The target is a DUF3793 domain-containing protein, or possibly one domain of it, from unclassified Candidatus Epulonipiscium.

Target sequence: MLASEIKNLMKYFPNNNLICEKAGTIISGVKSLEILNVDSSTYAILSGLNLPIEIRFVRPVGSNVQIIMYNPQTLNELLLSDNRINYLRELSYPEHYYLESYINTLIENINSSKTFPHEIGFFIGYTMKDVLAYMGIEDSPYVKTLGWNMYGDTTESEKLYYKILDVKNQIKFILNCTTMSA

Starting minibinder sequence: MEEEYLEGLDEEEKEELEELKKLLKKAYQDDDLEFFDLMMLAKEYLKKKGKSEDYYKFLYDYFQDNLVVVKDE

Folding the sequences together gives this model.
């Protein structure tokens, strides 16, 4: 399943392994959301594909565009976990939870703020402990950076990091095997 | 905006900023860190160095607008 989706992406992005890896990571669900800047043709291609992920326009960035890619199933599960909705309500997100309304609010906040809304950390898929500490909501000491900033007891954070790394390595392997077959 | 932030920096601080820009851009392009992760790392680095919040906001604005997923070329 992941391999077939990566091969499909490579048909449209034969010279852009990085976009295939980033989209593949979201397709796998090991990360629920990513924000990135791409050129207009990349955005048009991604938006036109029938992928098991959603592509949303955020804003223009010079001659490029900023987009969000998210896995609707895993992101919905993530937002319903770890009391994330209550933290987002404190940031004036809608009282009634609906995934699309929360994505709309995130995009609106990106567009209306002079600084990037750091609450995007609730959407990405990292451990809640690390997100809360990074935002200054909880007082946990910084310990190390391994993929992201890890705070306090890093046991669960490191397990998640290695799970993400394993998926990324699987995608890189698929990309290399497909390239060698062509 | 870059010029505004740079007015208050001495030559050592300007060199540090340019080296940090290069490091973060390379980390992003090599797919070692994602954009949000880069900014989290930069925040801790700048805090350790005793830099003001304005330094972080400048880097955030710069990278928000200047990191692009580029094709293999």
């Amino acid at each position: 399943m992941l391999a077939s989706e990566i091969k499909n992406l490579m048909k449209y992005f034969p010279n852009n392994n990085l976009i295939c890896e980033k989209a593949g990571t979201i397709i796998s669900g090991v990360k629920s959301l990513e924000i990135l800047n791409v050129d207009s043709s990349t955005y048009a291609i991604l938006s036109g594909l029938n992928l098991p992920i959603e592509i949303r326009f955020v804003r223009p960035v010079g001659s490029n565009v900023q987009i969000i890619m998210y896995n609707p199933q895993t992101l919905n599960e993530l937002l319903l976990s770890d009391n994330r909705i209550n933290y987002l309500r404190e940031l004036s997100y809608p009282e009634h939870y609906y995934l699309e309304s929360y994505i709309n609010t995130l995009i609106e906040n990106i567009n209306s703020s002079k600084t990037f809304p750091h609450e995007i950390g609730f959407f990405i898929g990292y451990t809640m402990k690390d997100v809360l500490a990074y935002m200054g909501i909880e007082d946990s000491p910084y310990v190390k950076t391994l993929g992201w900033n890890m705070y306090g007891d890093t046991t669960e954070s490191e397990k998640l990091y290695y799970k993400i790394l394993d998926v990324k390595n699987q995608i890189k392997f698929i990309l290399n095997c497909t390239t060698m077959s062509a | 905006m870059e010029e505004e932030y740079l007015e208050g920096l001495d030559e050592e601080e300007k060199e540090e900023l340019e080296e940090l820009k290069k490091l973060l851009k390379k980390a992003y392009q090599d797919d070692d860190l994602e954009f949000f992760d880069l900014m989290m790392l930069a925040k801790e680095y700048l805090k350790k160095k005793g830099k003001s919040e304005d330094y972080y906001k400048f880097l955030y604005d710069y990278f928000q607008d200047n990191l692009v997923v580029v094709k293999d070329e």

All structures and binding outcomes here are computational predictions, not measurements.

The first candidate makes the binder substitutions Y60Q+L67Y. Y60 rests against target T115 and F116, and L67 has a backbone hydrogen bond with target N37. The pair is disfavored by the calculation, so the starting design remains the template. No reliable pose emerges. Losing the aromatic ring beside target F116 is a plausible cause, though L67Y may contribute.

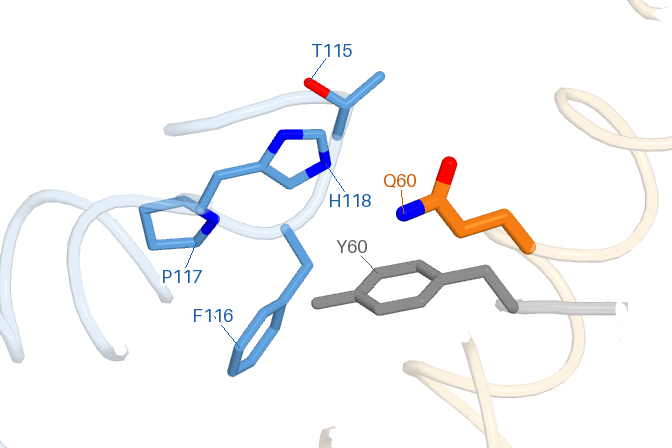
Y60Q near target T115, F116 and H118, with the old side chain in gray, the new one in orange and target residues in blue. These views use one predicted model apiece and draw its polar contacts as dashes; the description keeps to bonds found in a majority of the models.

In D31E+V69I, the original D31 touches target L18 and forms a salt bridge with K22, close to the like-charged E21. V69 sits against target L18, I19, K22 and L36 and pairs its backbone with N37. This candidate ranks about level with the template and is not kept. E31 has no lasting contact, while I69 preserves the backbone pairing and most of the packing, as suits another branched hydrophobic residue.

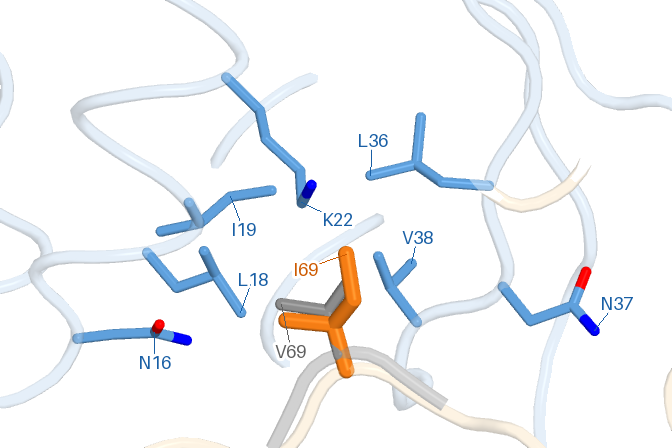
V69I among target L18, I19, K22, L36 and N37.

D37N+L41R alters the binder's third helix. D37 hydrogen-bonds to target Y126 and touches G147 and W148, while L41 lies against target T145. The calculation shows no preference, and the template stays. N37 keeps the bond to target Y126, and both new residues bond to the backbone of target G147. These gains may be offset by the loss of the salt bridges from binder D31 and E34 to target K22.

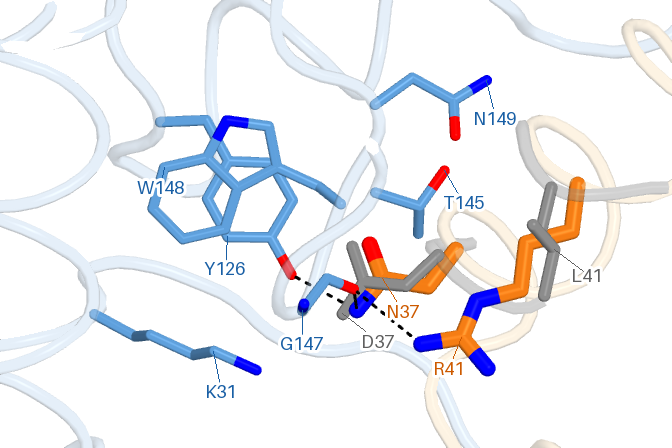
D37N+L41R beside target Y126, T145, G147 and W148.

Next is Y56F+K71I. Y56 contacts target H118 and hydrogen-bonds to Y134, whereas K71 only grazes target N15 and N16. The candidate underperforms in silico and is dropped. Its pose is too uncertain to interpret, but removing the tyrosine hydroxyl or placing a hydrophobic residue beside polar asparagines could each be costly.

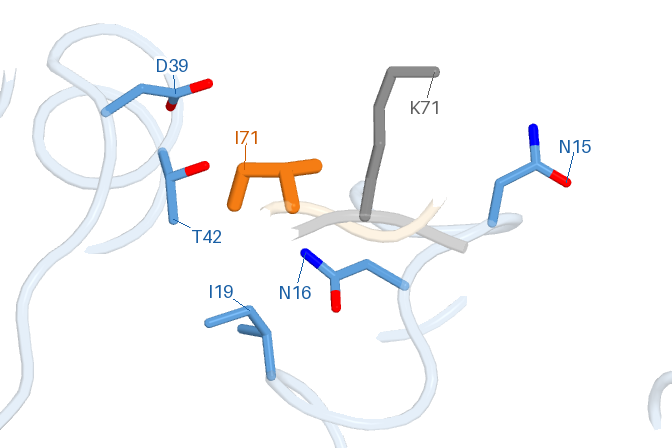
K71I near target N15 and N16.

K43E+D61E replaces a lysine lying against target Y134 and an aspartate that just brushes target K114. It ranks higher and becomes the template. E43 hydrogen-bonds to target H118 and packs against it, while E61 makes no stable contact. Elsewhere, binder Y28 meets target K22, and the backbone of binder D30 bonds to target K172. A carboxylate probably suits the histidine better than lysine does, although the substitutions are not tested separately.

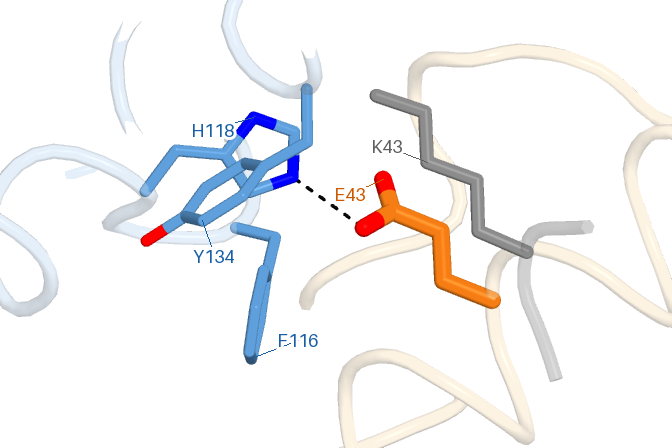
K43E with target F116, H118 and Y134.

The following candidate is E34D+K71E. Binder E34 forms salt bridges with target K22 and K168 but also sits close to the target's own E34. K71 still only skims target N15 and N16. By the model, this design is more likely to bind, and both substitutions carry forward. D34 retains those salt bridges and engages target K31 as well, despite the neighboring acid. E71 remains peripheral. The shorter side chain at position 34 may center its charge better among the lysines.

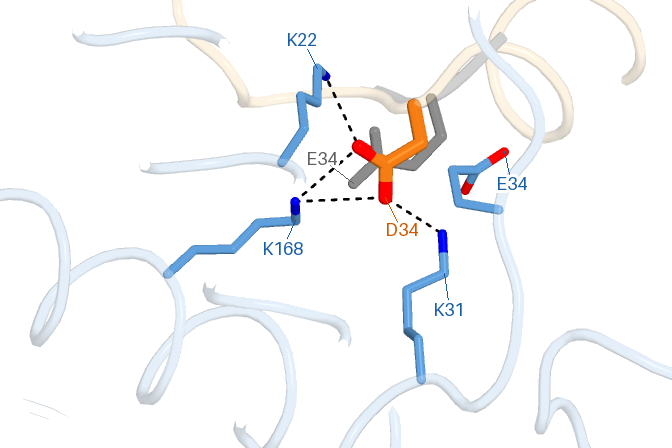
E34D amid target K22, K31, E34 and K168.

For D31E+F36G, the template's D31 now has salt bridges with target K22 and K168. F36 nestles among target F116, H118, I120, G121, I124 and Y126. The calculation strongly disfavors the candidate, which is discarded. No dependable pose is found. Glycine would empty a largely hydrophobic pocket and could loosen the helix, though D31E may share responsibility.

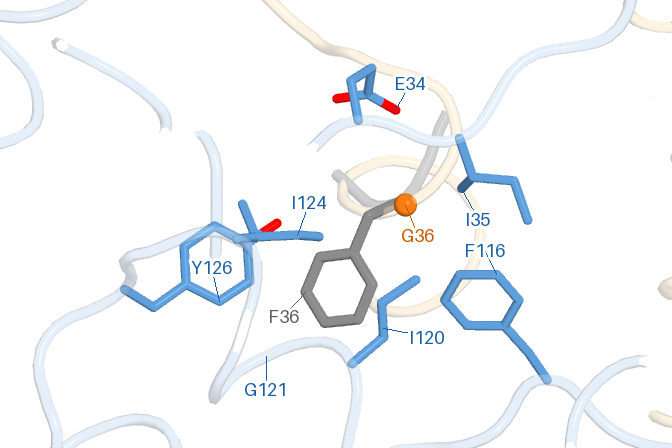
F36G with target F116, I120, G121, I124 and Y126.

With E44N+V70Q, the outgoing residues are a glutamate against target Y142 and a valine in marginal contact with target N16. This pair outperforms in silico and is adopted. N44 hydrogen-bonds to target N149. Q70 settles against target D39, and binder V69 gains a backbone pairing with that same residue. The gain may come from matching amide to amide at position 44, from a better-seated tail, or from both.

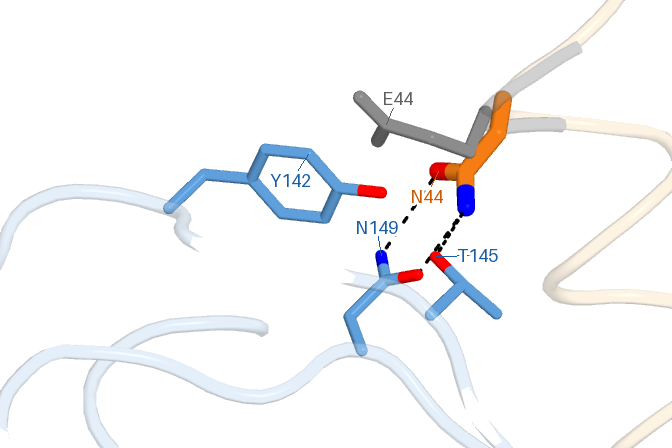
E44N near target Y142, T145 and N149.

Y28F+D31Q changes neighbors at the target's lysine-rich patch. Y28 leans on target L18 and K22, and D31 pairs with target K22 and K168. The result ranks far lower, leaving the template in place. F28 hardly reaches its former partners, and Q31 touches target L18 and E21 without any salt bridge. Neutralizing position 31 likely sacrifices useful attraction, but the missing hydroxyl at position 28 may also matter.

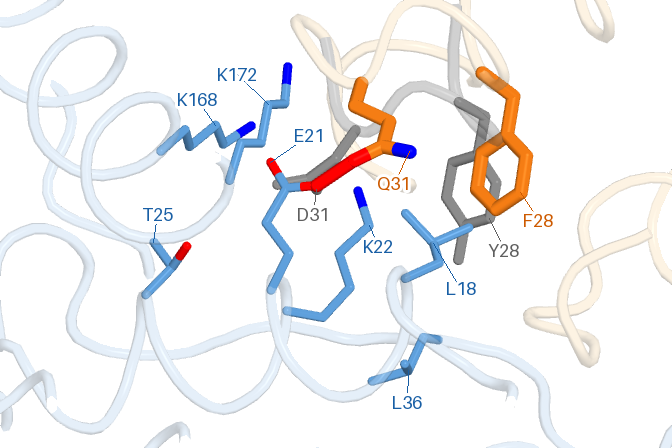
Y28F+D31Q near target L18, E21, K22 and K168.

D31E+Q70E lengthens the aspartate between target K22 and K168 and charges the glutamine lying against target D39. The model makes this candidate much less likely to bind, and it is set aside. E31 holds no consistent contact. E70 leaves target D39, perhaps through repulsion, and barely reaches N16. D31E was tolerated alongside V69I in the starting design, so any cost seems to depend on context, possibly because D31 has since engaged target K168.

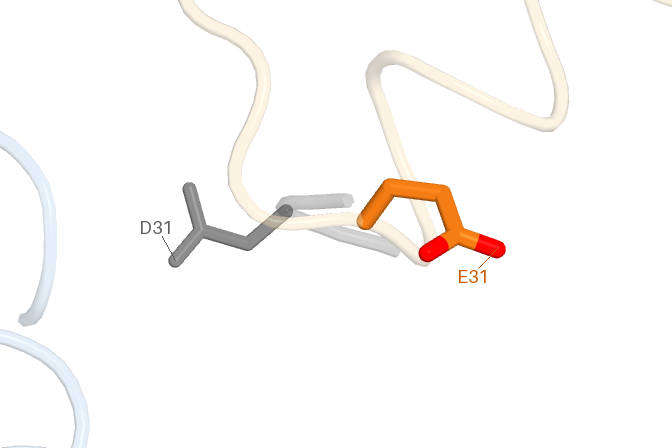
D31E, with the old binder laid onto the new pose and no target residue close enough to draw.

In D30P+E71D, the template's D30 ends the second helix and bonds through its backbone to target K172, while E71 rests on target N15. The candidate underperforms by a wide margin in silico and is not retained. P30 has no persistent contact, D71 only brushes target N15 and N16, and binder D31 loses its packing on target E21 and K22. Proline may distort the approach to the acidic loop, and the shorter D71 may lack reach.

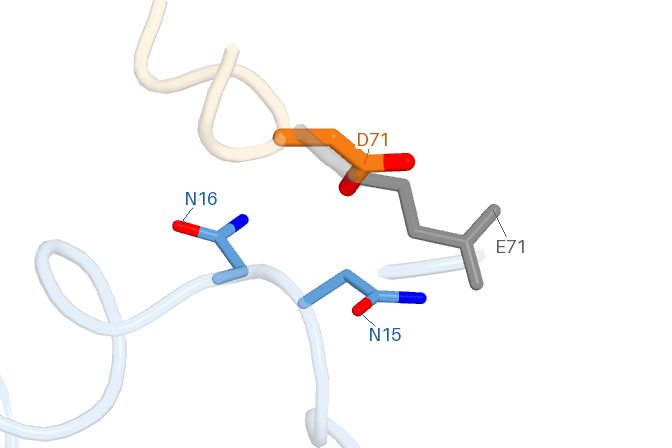
E71D beside target N15 and N16.

D30M+F36Y again replaces the residue bonded to target K172, along with the phenylalanine in the pocket around target F116, I124 and Y126. The ranking is essentially unchanged, as is the template. M30 keeps the backbone bond, which suggests that this contact does not need an acidic side chain. Y36 fills the same pocket and also touches target I120, so there appears to be room for a hydroxyl.

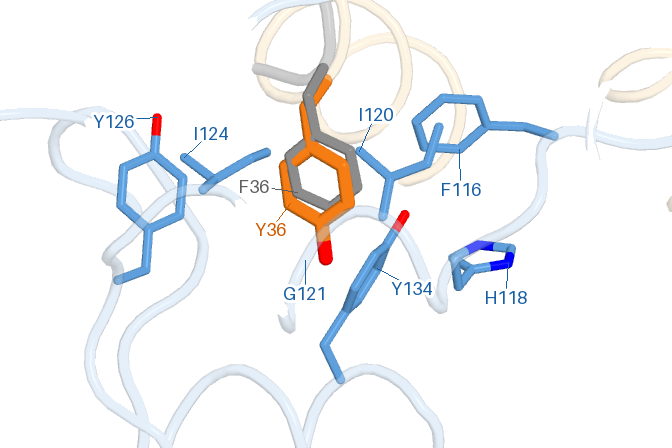
F36Y among target F116, H118, I120, I124, Y126 and Y134.

The next pair is K47R+D72L. K47 has no regular partner on the target, and D72 touches target N15 and pairs with its backbone. The calculation favors this candidate, making it the template. R47 also makes no lasting contact, and L72 keeps only the backbone pairing. Binder E71 gains a hydrogen bond to target N15, and binder D37 packs against target Y126 again. The effect may be indirect, since the new side chains' contacts do not explain it.

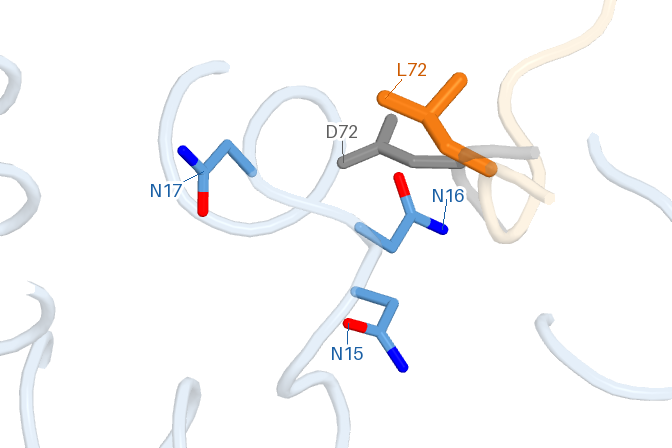
D72L alongside target N15, N16 and N17.

M40F+L72D exchanges a methionine lying on target Y134, W148 and N149, and restores aspartate at the position paired with target N15. It ranks lower and is not carried forward. F40 adds contact with target Y126, and D72 bonds to the backbones of target N16 and N17. However, binder F36 loses target Y134, and binder N44 switches from target N149 to Y142. The rigid ring may displace neighbors that flexible methionine accommodates, or the reversal at position 72 may undo the previous gain.

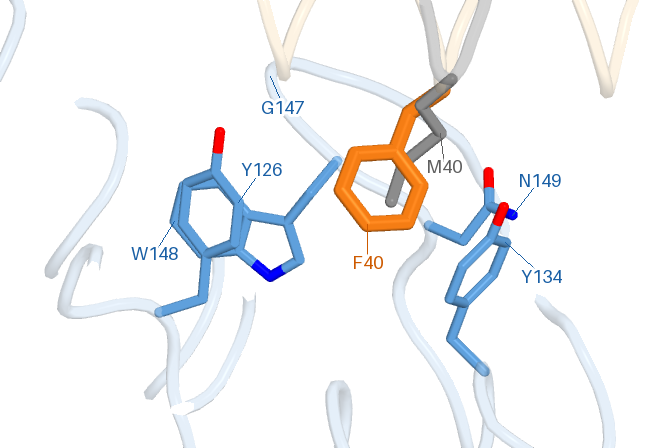
M40F against target Y126, Y134, W148 and N149.

D30E+E71A replaces the aspartate whose backbone meets target K172 and the glutamate hydrogen-bonded to target N15. This design is far less likely to bind, by the model, and the template stands. Neither new residue keeps a stable contact, and binder D31 loses its salt bridge with target K22. Alanine cannot supply the side-chain hydrogen bond at position 71. Because D30M was tolerated, a general need for aspartate at position 30 is an unlikely explanation, although E30 may still disturb the loop.

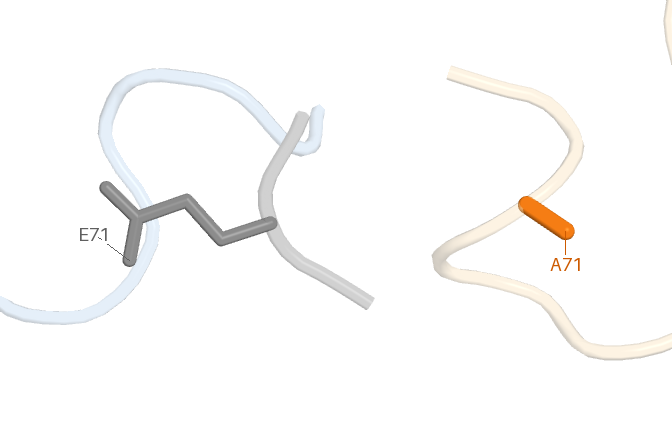
E71A, with the old binder laid onto the new pose and no target residue near enough to show.

The best design overall carries E34D+K43E+E44N+K47R+D61E+V70Q+K71E+D72L. It ranks far higher than the start, and its interface is predicted with confidence.

Final sequence: MEEEYLEGLDEEEKEELEELKKLLKKAYQDDDLDFFDLMMLAENYLRKKGKSEDYYKFLYEYFQDNLVVQELE

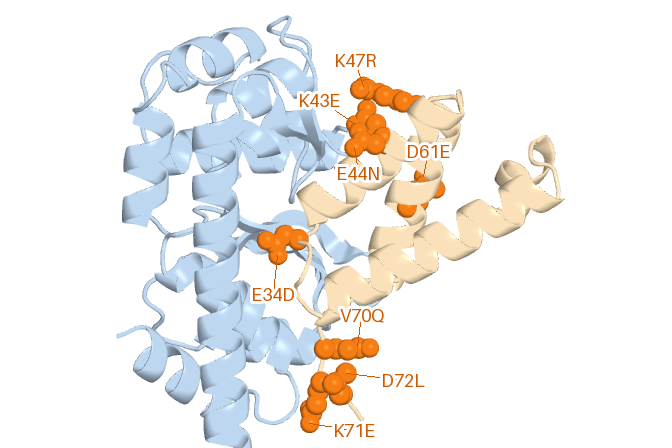
The whole final complex, with the target in pale blue, the binder in pale orange and side chains that differ from the start as orange spheres.

The predictions favor an acidic binder loop facing the target's lysines, with D31 at K22 and K168, D34 at those two and K31, and D32 at K172. They favor an aromatic residue, F or Y, at binder position 36 in the pocket around target F116, I120, I124 and Y126. Nearby, the preferred binder has flexible M40 against target Y134 and W148, E43 bonding to target H118 and Y134, and N44 bonding to target N149. Its Y56 and Y60 cover target T115 and F116. In the tail, V or I at position 69 lies against target L18 and L36, neutral Q70 meets target D39, and E71 and the backbone of L72 hold target N15.

Because all substitutions come in pairs, the cautions are tentative. The predictions argue against emptying the position 36 pocket, neutralizing or lengthening D31 once it engages both lysines, and placing an acid beside target D39. They also discourage proline or glutamate at position 30, phenylalanine at 40, shortening E71 and replacing the tyrosines at 28, 56 and 60.